Notebook: a two-helix minibinder on thioredoxin

This notebook concerns the face of an actinomycetotal thioredoxin that surrounds its active-site motif, WCGPC. Here a helix, a strand and several loops come together into a surface that is partly greasy and partly polar. The binder is a 67-residue minibinder that lays two helices across it.

Target, thioredoxin: MAGNIVSCPSCHAKNRVPSSSSGKPTCAKCHADLPWLVDATDGDFSAAIDTSRLVLVDLWAPWCGPCKMVAPILEKLSKDFAGALKVVKVDVDQSPMTAQRYSASSIPMLLFVRDGDVIDRVVGAQPEHVLRAAIEQQLA

Starting binder: NFFFRYSDNYEEDREFYIEILEVSIREFFRHLREEYRRVGNDGRARRAILRFMLRRFFRVMNQYFPF

In silico complex, binder last:
């Protein structure tokens, strides 16, 4: 199973975090919740958003300057909301079908997804405090 | 939506939007240099690349800085 290697925020052990799972990723050593941030393409997007966790989908492109501003914010938020949030990053140049499905003509586009349904949409780069507040609202 | 965000937290967010401009300009020229290197001294190809990249740049930036 493909996945990302992350360091546990509590014990620093290296863990492989899966691209999709029925549960949530936890550290194999200390059982702390792990940041869940994955890249998805047209072939695996449906599986990537198939989770009981709140999903934040980042539709981005490598040439998009504002998208580069958002990326480190999402890395931080995936750590701060470990256990509650999954971040799914989709490069619209590599995944045109997903981009078309969500009408991603204005990027970055951030979608909040719960149980497979888009429950909120944020268009354009936003500062961390705005994105943090939006996540907290969806988790309340 | 971009204008609503300005009215909500403009002072706290001003540096964020200035940085969006700085990063976008930096990435524009980095990508332009890469594309020019790829096509070499082909003036027609370079002009086409520049036109395309400028249109895309302003389409994105207009979301933050209406021109």
């Amino acid at each position: 199973m493909a996945g990302n290697i992350v360091s546990c925020p509590s014990c620093h052990a290296k863990n492989r975090v899966p691209s999709s799972s029925s549960g949530k990723p936890t550290c194999a050593k200390c059982h702390a919740d792990l940041p869940w941030l994955v890249d998805a393409t047209d072939g695996d997007f449906s599986a990537a958003i198939d989770t009981s966790r709140l999903v934040l989908v980042d539709l981005w492109a490598p040439w998009c300057g504002p998208c580069k501003m958002v990326a480190p914010i999402l890395e931080k938020l995936s750590k701060d909301f470990a256990g509650a949030l999954k971040v799914v990053k989709v490069d619209v140049d590599q995944s045109p079908m997903t981009a078309q499905r969500y009408s991603a003509s204005s990027i970055p586009m951030l979608l909040f997804v719960r149980d497979g349904d888009v429950i909120d949409r944020v268009v354009g780069a936003q500062p961390e405090h705005v994105l943090r507040a939006a996540i907290e609202q969806q988790l309340a | 939506n971009f204008f609503f965000r300005y009215s909500d937290n403009y002072e706290e967010d001003r540096e964020f939007y200035i940085e969006i401009l700085e990063v976008s300009i930096r990435e524009f020229f980095r990508h332009l240099r890469e594309e020019y290197r790829r096509v070499g001294n082909d003036g027609r190809a370079r002009r086409a690349i520049l036109r395309f990249m400028l249109r895309r740049f302003f389409r994105v930036m207009n979301q933050y800085f209406p021109f």

On the target, the covered surface includes W63, G65, P66, K68 and M69 along the active-site motif and the helix after it, the loop S105 to P108, V123 on a strand, the loop G124 to P127, and H129. In the starting binder, helix 1 supplies N9, D13, F16, E19, I20, V23, E27 and R30, while helix 2 supplies R56, V60 and Y64. F16 lies among M69, I73, A125, Q126 and P127; Y64 covers P66, G124 and A125 and hydrogen-bonds to the backbone of A125; D13 hydrogen-bonds to H129.

Both the structures and the outcomes here are computed, not measured: each effect on binding is judged from how a structure prediction model scored the interface. Each design changes the parent, meaning the best design so far.

Design 1. The substitutions are R5→W and S24→P, both in helix 1. The design ranks far lower than the parent, which stays in place. In the parent, S24 only grazes the target's G65 and P66; P24 rests on both more fully. Position 5 touches nothing on the target before or after. Q63 gains contact with S106, while Y64 lets go of A125. Proline fits poorly inside a helix, which may outweigh the added contact, though the two substitutions are not separated.

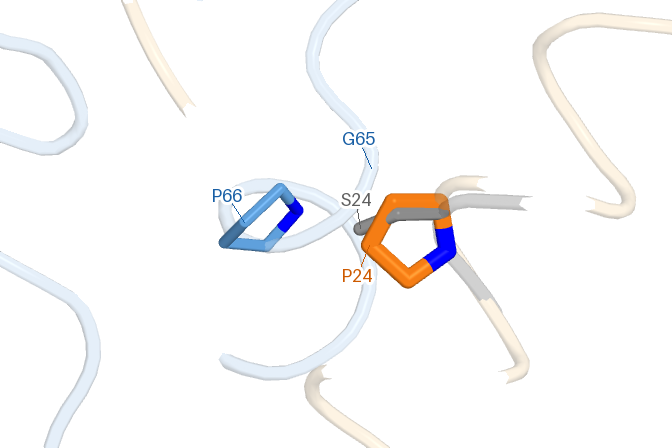
Close-up of S24→P, with the old side chain in gray, the new one in orange, and the target's G65 and P66 in blue. These views use one predicted model apiece and draw its polar contacts as dashes; the text follows the consensus of the predictions, so the two can differ.

Design 2. S24→W on helix 1 is joined by Y64→N on helix 2. Together they are predicted to diminish binding, and the parent is kept. W24 covers G65 and P66 more fully than serine does. N64 still touches P66 and G124 and hydrogen-bonds to the backbones of I107 and A125, but it no longer lies against A125, and V23 loses G65. The likely cost is the aromatic surface of Y64, which an extra hydrogen bond does not seem to repay, although W24 could share the blame.

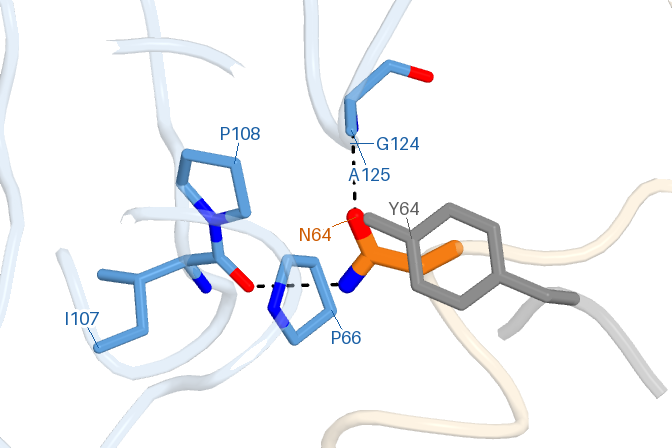
Close-up of Y64→N beside the target's P66, I107, P108, G124 and A125.

Design 3. This design pairs N1→M, in the loop at the binder's start, with S24→N. It is predicted to bind worse than the parent, which carries on unchanged. Neither N1 nor M1 reaches the target, and N24 grazes G65 and P66 just as S24 does. The contacts therefore do not explain the drop, and nothing shows which substitution causes it.

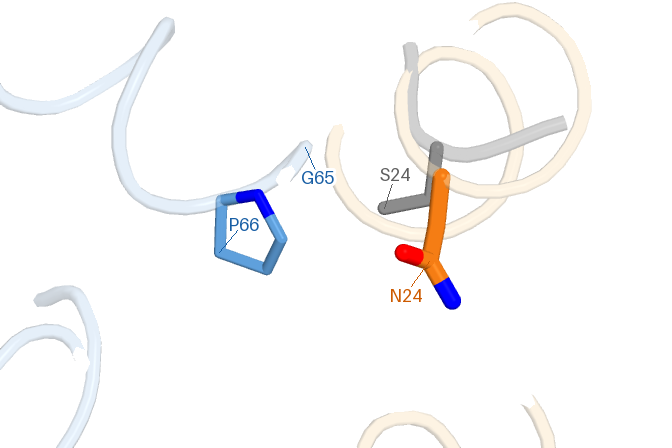
Close-up of S24→N beside the target's G65 and P66.

Design 4. Two helix 1 substitutions are made, F16→R and R30→A. The result ranks far lower, and the parent remains. F16 had filled the space among M69, I73, A125, Q126 and P127; R16 keeps only a hydrogen bond to the backbone of A125. R30 had sat near K68, positive beside positive, and A30 removes that clash. The binder also settles differently: N9 and D13 lose H129, while E27 forms a salt bridge with K68 and R56 forms one with D93. A charged side chain probably suits this greasy patch badly, but the effect of R30→A is not isolated.

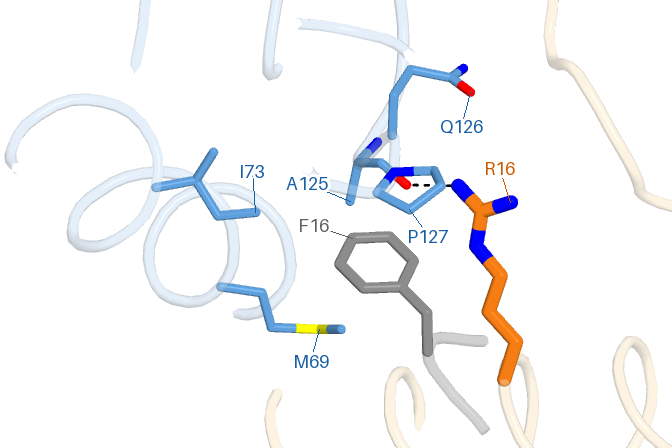
Close-up of F16→R beside the target's M69, I73, A125, Q126 and P127.

Design 5. A single substitution, E15→R, reverses a charge on helix 1. It is predicted to boost binding, and the design becomes the new parent, carrying R15 forward. Neither E15 nor R15 makes a lasting contact with the target. The gain belongs to this substitution, but the contacts give no reason for it; an effect through longer-range charge or the binder's own fold is possible.

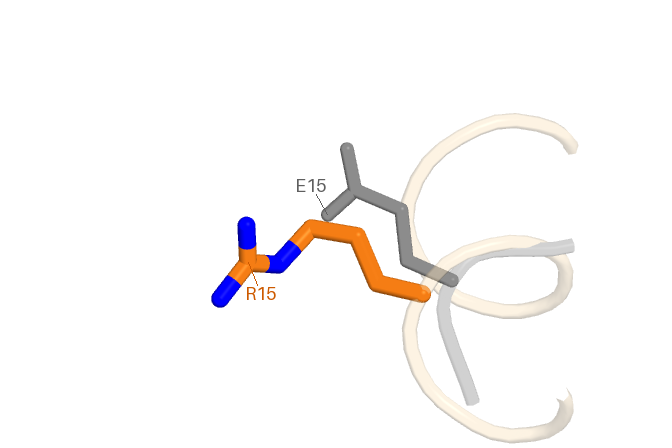
Close-up of E15→R, where no target residue is near enough to be drawn.

Design 6. E19→V on helix 1 comes with R56→Q on helix 2. The pair ranks far below the parent, so R15 stays and these two are dropped. V19 still touches M69, and Q56 still lies against W63. Elsewhere, I20 loses P66. Both substitutions remove a charge while keeping the listed neighbour, so contact alone does not seem to be what these positions provide. Which of the two matters more is unresolved.

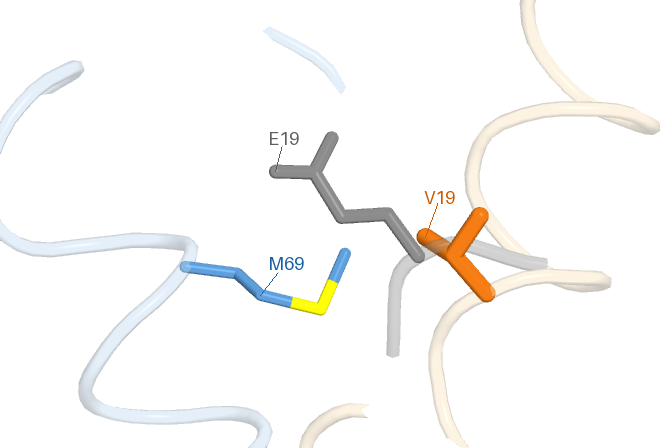
Close-up of E19→V beside the target's M69.

Design 7. Here E12→H and F16→I change two positions on helix 1. Predicted binding falls by a large margin, and the parent is retained. E12 had only brushed H129, whereas F16 had its broad set of contacts with M69, I73, A125, Q126 and P127. The model does not settle on a trustworthy placement for the new complex, so its contacts cannot be read. Isoleucine is greasy but smaller than phenylalanine and not aromatic, which may leave the patch underfilled; E12→H could also contribute.

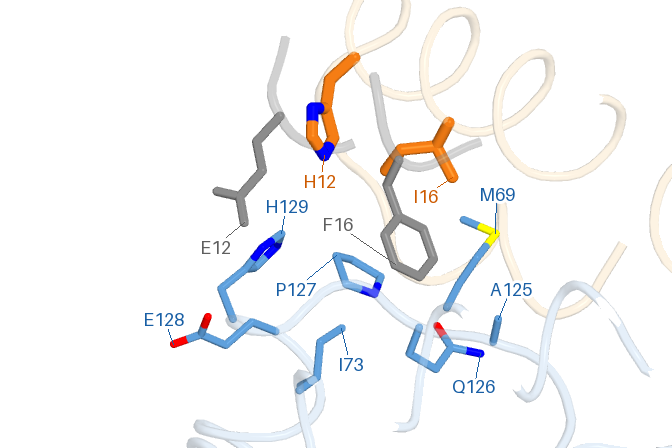
Close-up of E12→H and F16→I beside target residues from M69 and I73 to the stretch A125 to H129.

Design 8. N9→H on helix 1 is combined with Q63→R on helix 2. The design ranks higher and becomes the parent, so H9 and R63 join R15. H9 rests against H129, as N9 did. R63 keeps the hydrogen bond that Q63 made to S106 and adds contact with V123. The longer arginine plausibly helps by covering more surface, but the two substitutions are not tested apart.

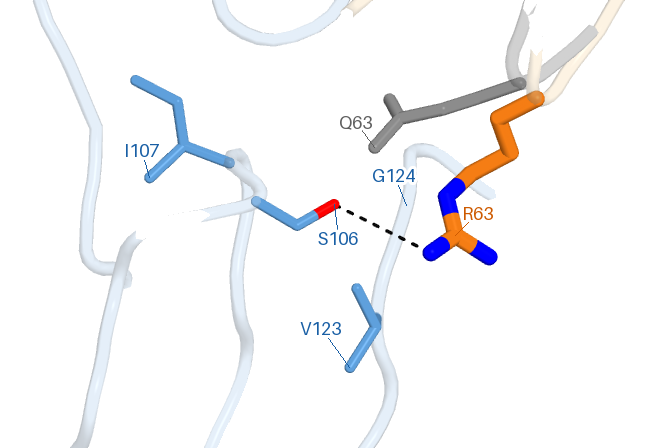
Close-up of Q63→R beside the target's S106, I107, V123 and G124.

Design 9. Only Y17→L is tried, on helix 1. It ranks level with the parent, which is kept. Y17 had skimmed A125, Q126 and P127, and L17 has no lasting contact at all. Losing so light a touch appears to cost little, which suggests that this position sits at the edge of the interface.

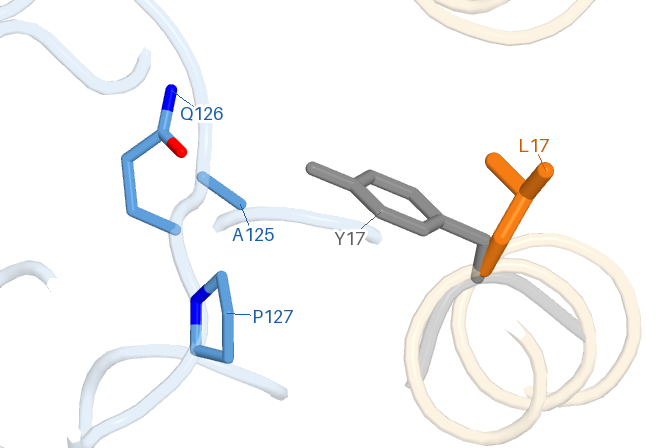
Close-up of Y17→L beside the target's A125, Q126 and P127.

Design 10. H31→Q is the sole substitution, near the far end of helix 1. Predicted binding is essentially unchanged, and H31 stays in the parent. Both side chains lie against W63, and Q31 adds a hydrogen bond to the backbone of P62. That bond brings no visible benefit, perhaps because polar groups here can also be satisfied by water.

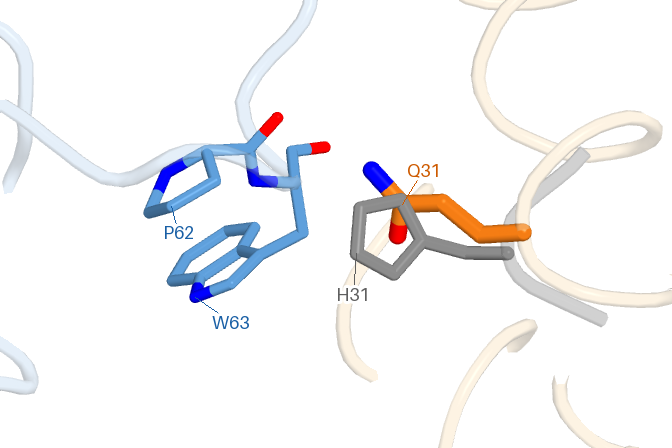
Close-up of H31→Q beside the target's P62 and W63.

Design 11. D13→E on helix 1 accompanies R63→M on helix 2. The design is predicted to bind worse, and the parent keeps D13 and R63. E13 preserves both the hydrogen bond to H129 and the contact with it. M63 still touches S106 and V123 but cannot hydrogen-bond to S106 through its side chain. Y64 gains G124, while F16 loses I73 and I20 loses P66. The lost polar link at S106 is a reasonable suspect, though D13→E may also disturb the fit.

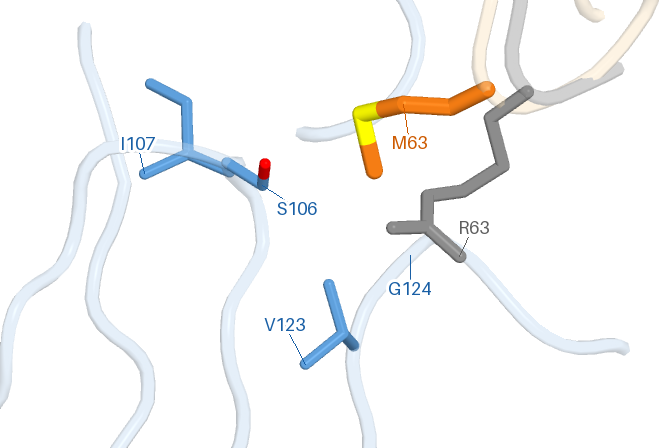
Close-up of R63→M beside the target's S106, I107, V123 and G124.

Design 12. The substitutions are E19→A on helix 1 and Y64→L on helix 2. They are predicted to diminish binding, leaving the parent as it was. A19 still meets M69, and L64 still covers P66 and A125. However, the hydrogen bond from Y64 to the backbone of A125 is gone, as is the one from R63 to S106. Leucine lacks tyrosine's hydroxyl, so it keeps the greasy contact but not the polar one, a likely part of the loss. The share due to E19→A is unknown.

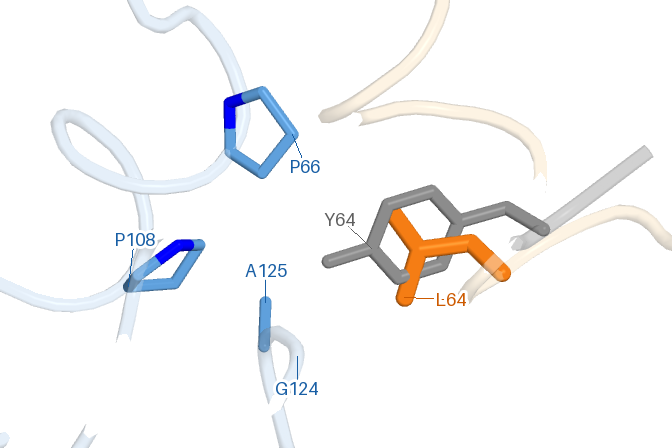
Close-up of Y64→L beside the target's P66, P108, G124 and A125.

Design 13. Two more helix 1 positions change together, S24→D and E27→I. The design ranks lower, and the parent holds. D24 covers G65 and P66 and hydrogen-bonds to the backbone of G65, more than S24 managed. I27 touches W63 as well as K68, but V60 loses W63. Replacing E27 removes a negative charge beside the positive K68, which may hurt; D24 remains an equally possible cause.

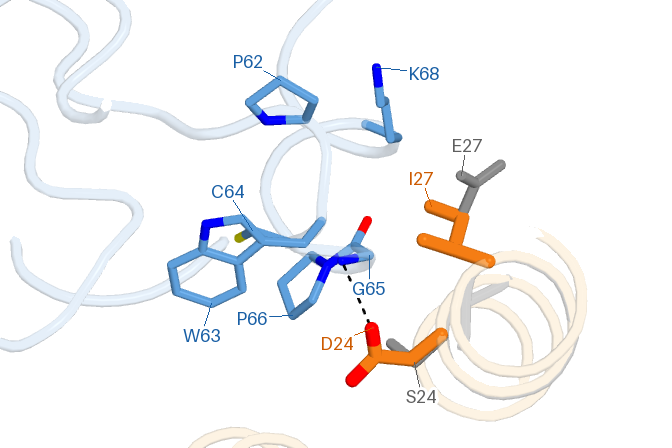
Close-up of S24→D and E27→I beside target residues from P62 to K68.

Design 14. F16→Y is paired with S24→V, both on helix 1. The predicted loss is large, and the parent is unchanged. Y16 keeps every neighbour of F16 and adds a hydrogen bond to the backbone of Q126. V24 rests on P66 but no longer reaches G65. Farther off, V60 loses W63 and R63 loses V123. The added hydroxyl may sit awkwardly in a greasy patch, but S24→V could equally be responsible.

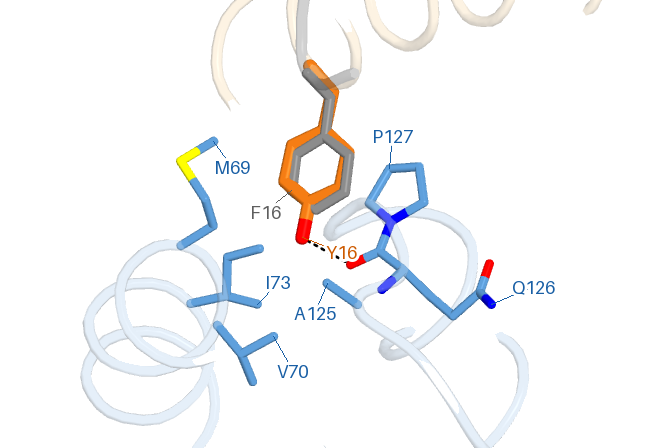
Close-up of F16→Y beside the target's M69, V70, I73, A125, Q126 and P127.

Design 15. E27→Q and H31→V are introduced on helix 1. The design comes out on a par with the parent, which is retained. Q27 stays beside K68, adds W63 and hydrogen-bonds to the backbone of P62; V31 keeps its contact with W63. Q27 is uncharged but still polar and close to glutamate in size, which may be why the change is tolerated. Opposite effects that cancel cannot be excluded.

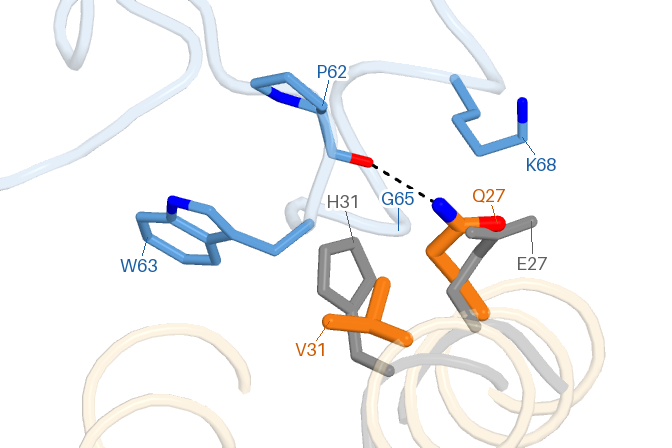
Close-up of E27→Q and H31→V beside the target's P62, W63, G65 and K68.

Design 16. R56→Y stands alone on helix 2. It ranks far lower, and R56 remains in the parent. Y56 keeps W63, adds C64 and hydrogen-bonds to the backbone of I107. E27 also gains G65, while V60 loses W63. The large drop is due to this substitution, despite its richer contacts. Loss of arginine's positive charge is one possible reason, although the parent's contacts show no charged partner for it.

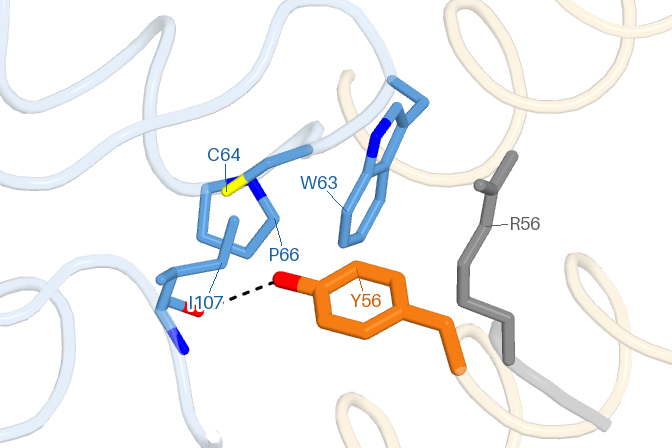
Close-up of R56→Y beside the target's W63, C64, P66 and I107.

Design 17. I20→L on helix 1 is made with N62→S on helix 2. The design is predicted to bind better and replaces the parent, adding L20 and S62 to R15, H9 and R63. L20 touches P66 and M69, exactly as I20 did, and position 62 has no lasting target contact either way. F16 loses I73, and V23 loses G65. The listed contacts do not explain the gain. Leucine's different branching may fit better, but N62→S has not been ruled out as the source.

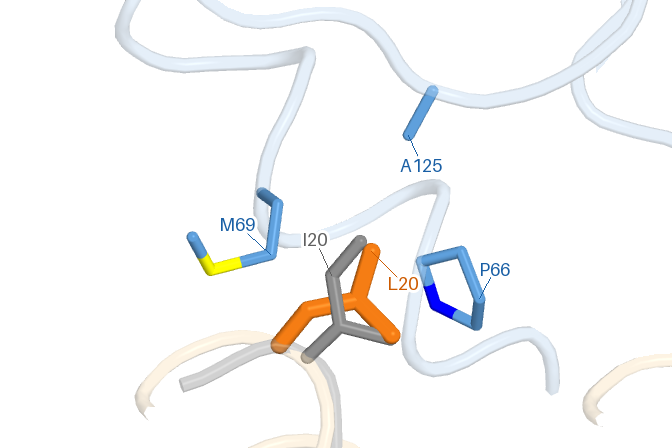
Close-up of I20→L beside the target's P66, M69 and A125.

Design 17 is the best of the series, and it ranks far higher than the starting binder. It differs from the start by five substitutions: N9→H, E15→R, I20→L, N62→S and Q63→R.

Final binder: NFFFRYSDHYEEDRRFYIELLEVSIREFFRHLREEYRRVGNDGRARRAILRFMLRRFFRVMSRYFPF

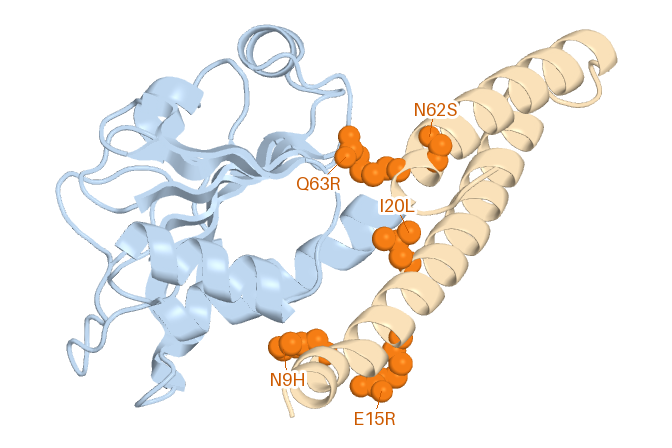
The whole final complex, with the target in pale blue, the binder in pale orange, and the side chains that differ from the start as orange spheres.

What this target wants from a binder, as far as the predictions show, is a greasy centre with well-placed polar groups around it. At the centre, they favor phenylalanine at position 16, against M69, A125, Q126 and P127. Arginine, isoleucine and tyrosine all come with large losses there, though always beside a second substitution. Next to it, leucine at position 20 suits P66 and M69, with the same reservation.

On helix 2, the predictions favor keeping tyrosine at position 64, where it combines an aromatic face over P66 with a hydrogen bond to the backbone of A125. Asparagine and leucine each keep only part of that, and both appear in weaker designs. Position 63 favors a long polar side chain that reaches S106 and V123; arginine appears in a gain and methionine in a loss, each in company. Arginine at position 56 has the clearest support, since tyrosine alone costs a great deal.

At the rim, D13 and H9 meet H129. E19 is best left alone, as both of its replacements accompany losses. Position 27, beside K68, seems to accept glutamate or glutamine, while isoleucine is doubtful. Positions 17 and 31 look forgiving.

The main thing to avoid is enlarging S24. Proline, tryptophan, asparagine, aspartate and valine all appear in weaker designs, even where they touch more of G65 and P66, though none was tried alone. More contact is not a reliable guide to a better predicted design, and E15→R shows that a helpful substitution can lie outside the contact surface altogether.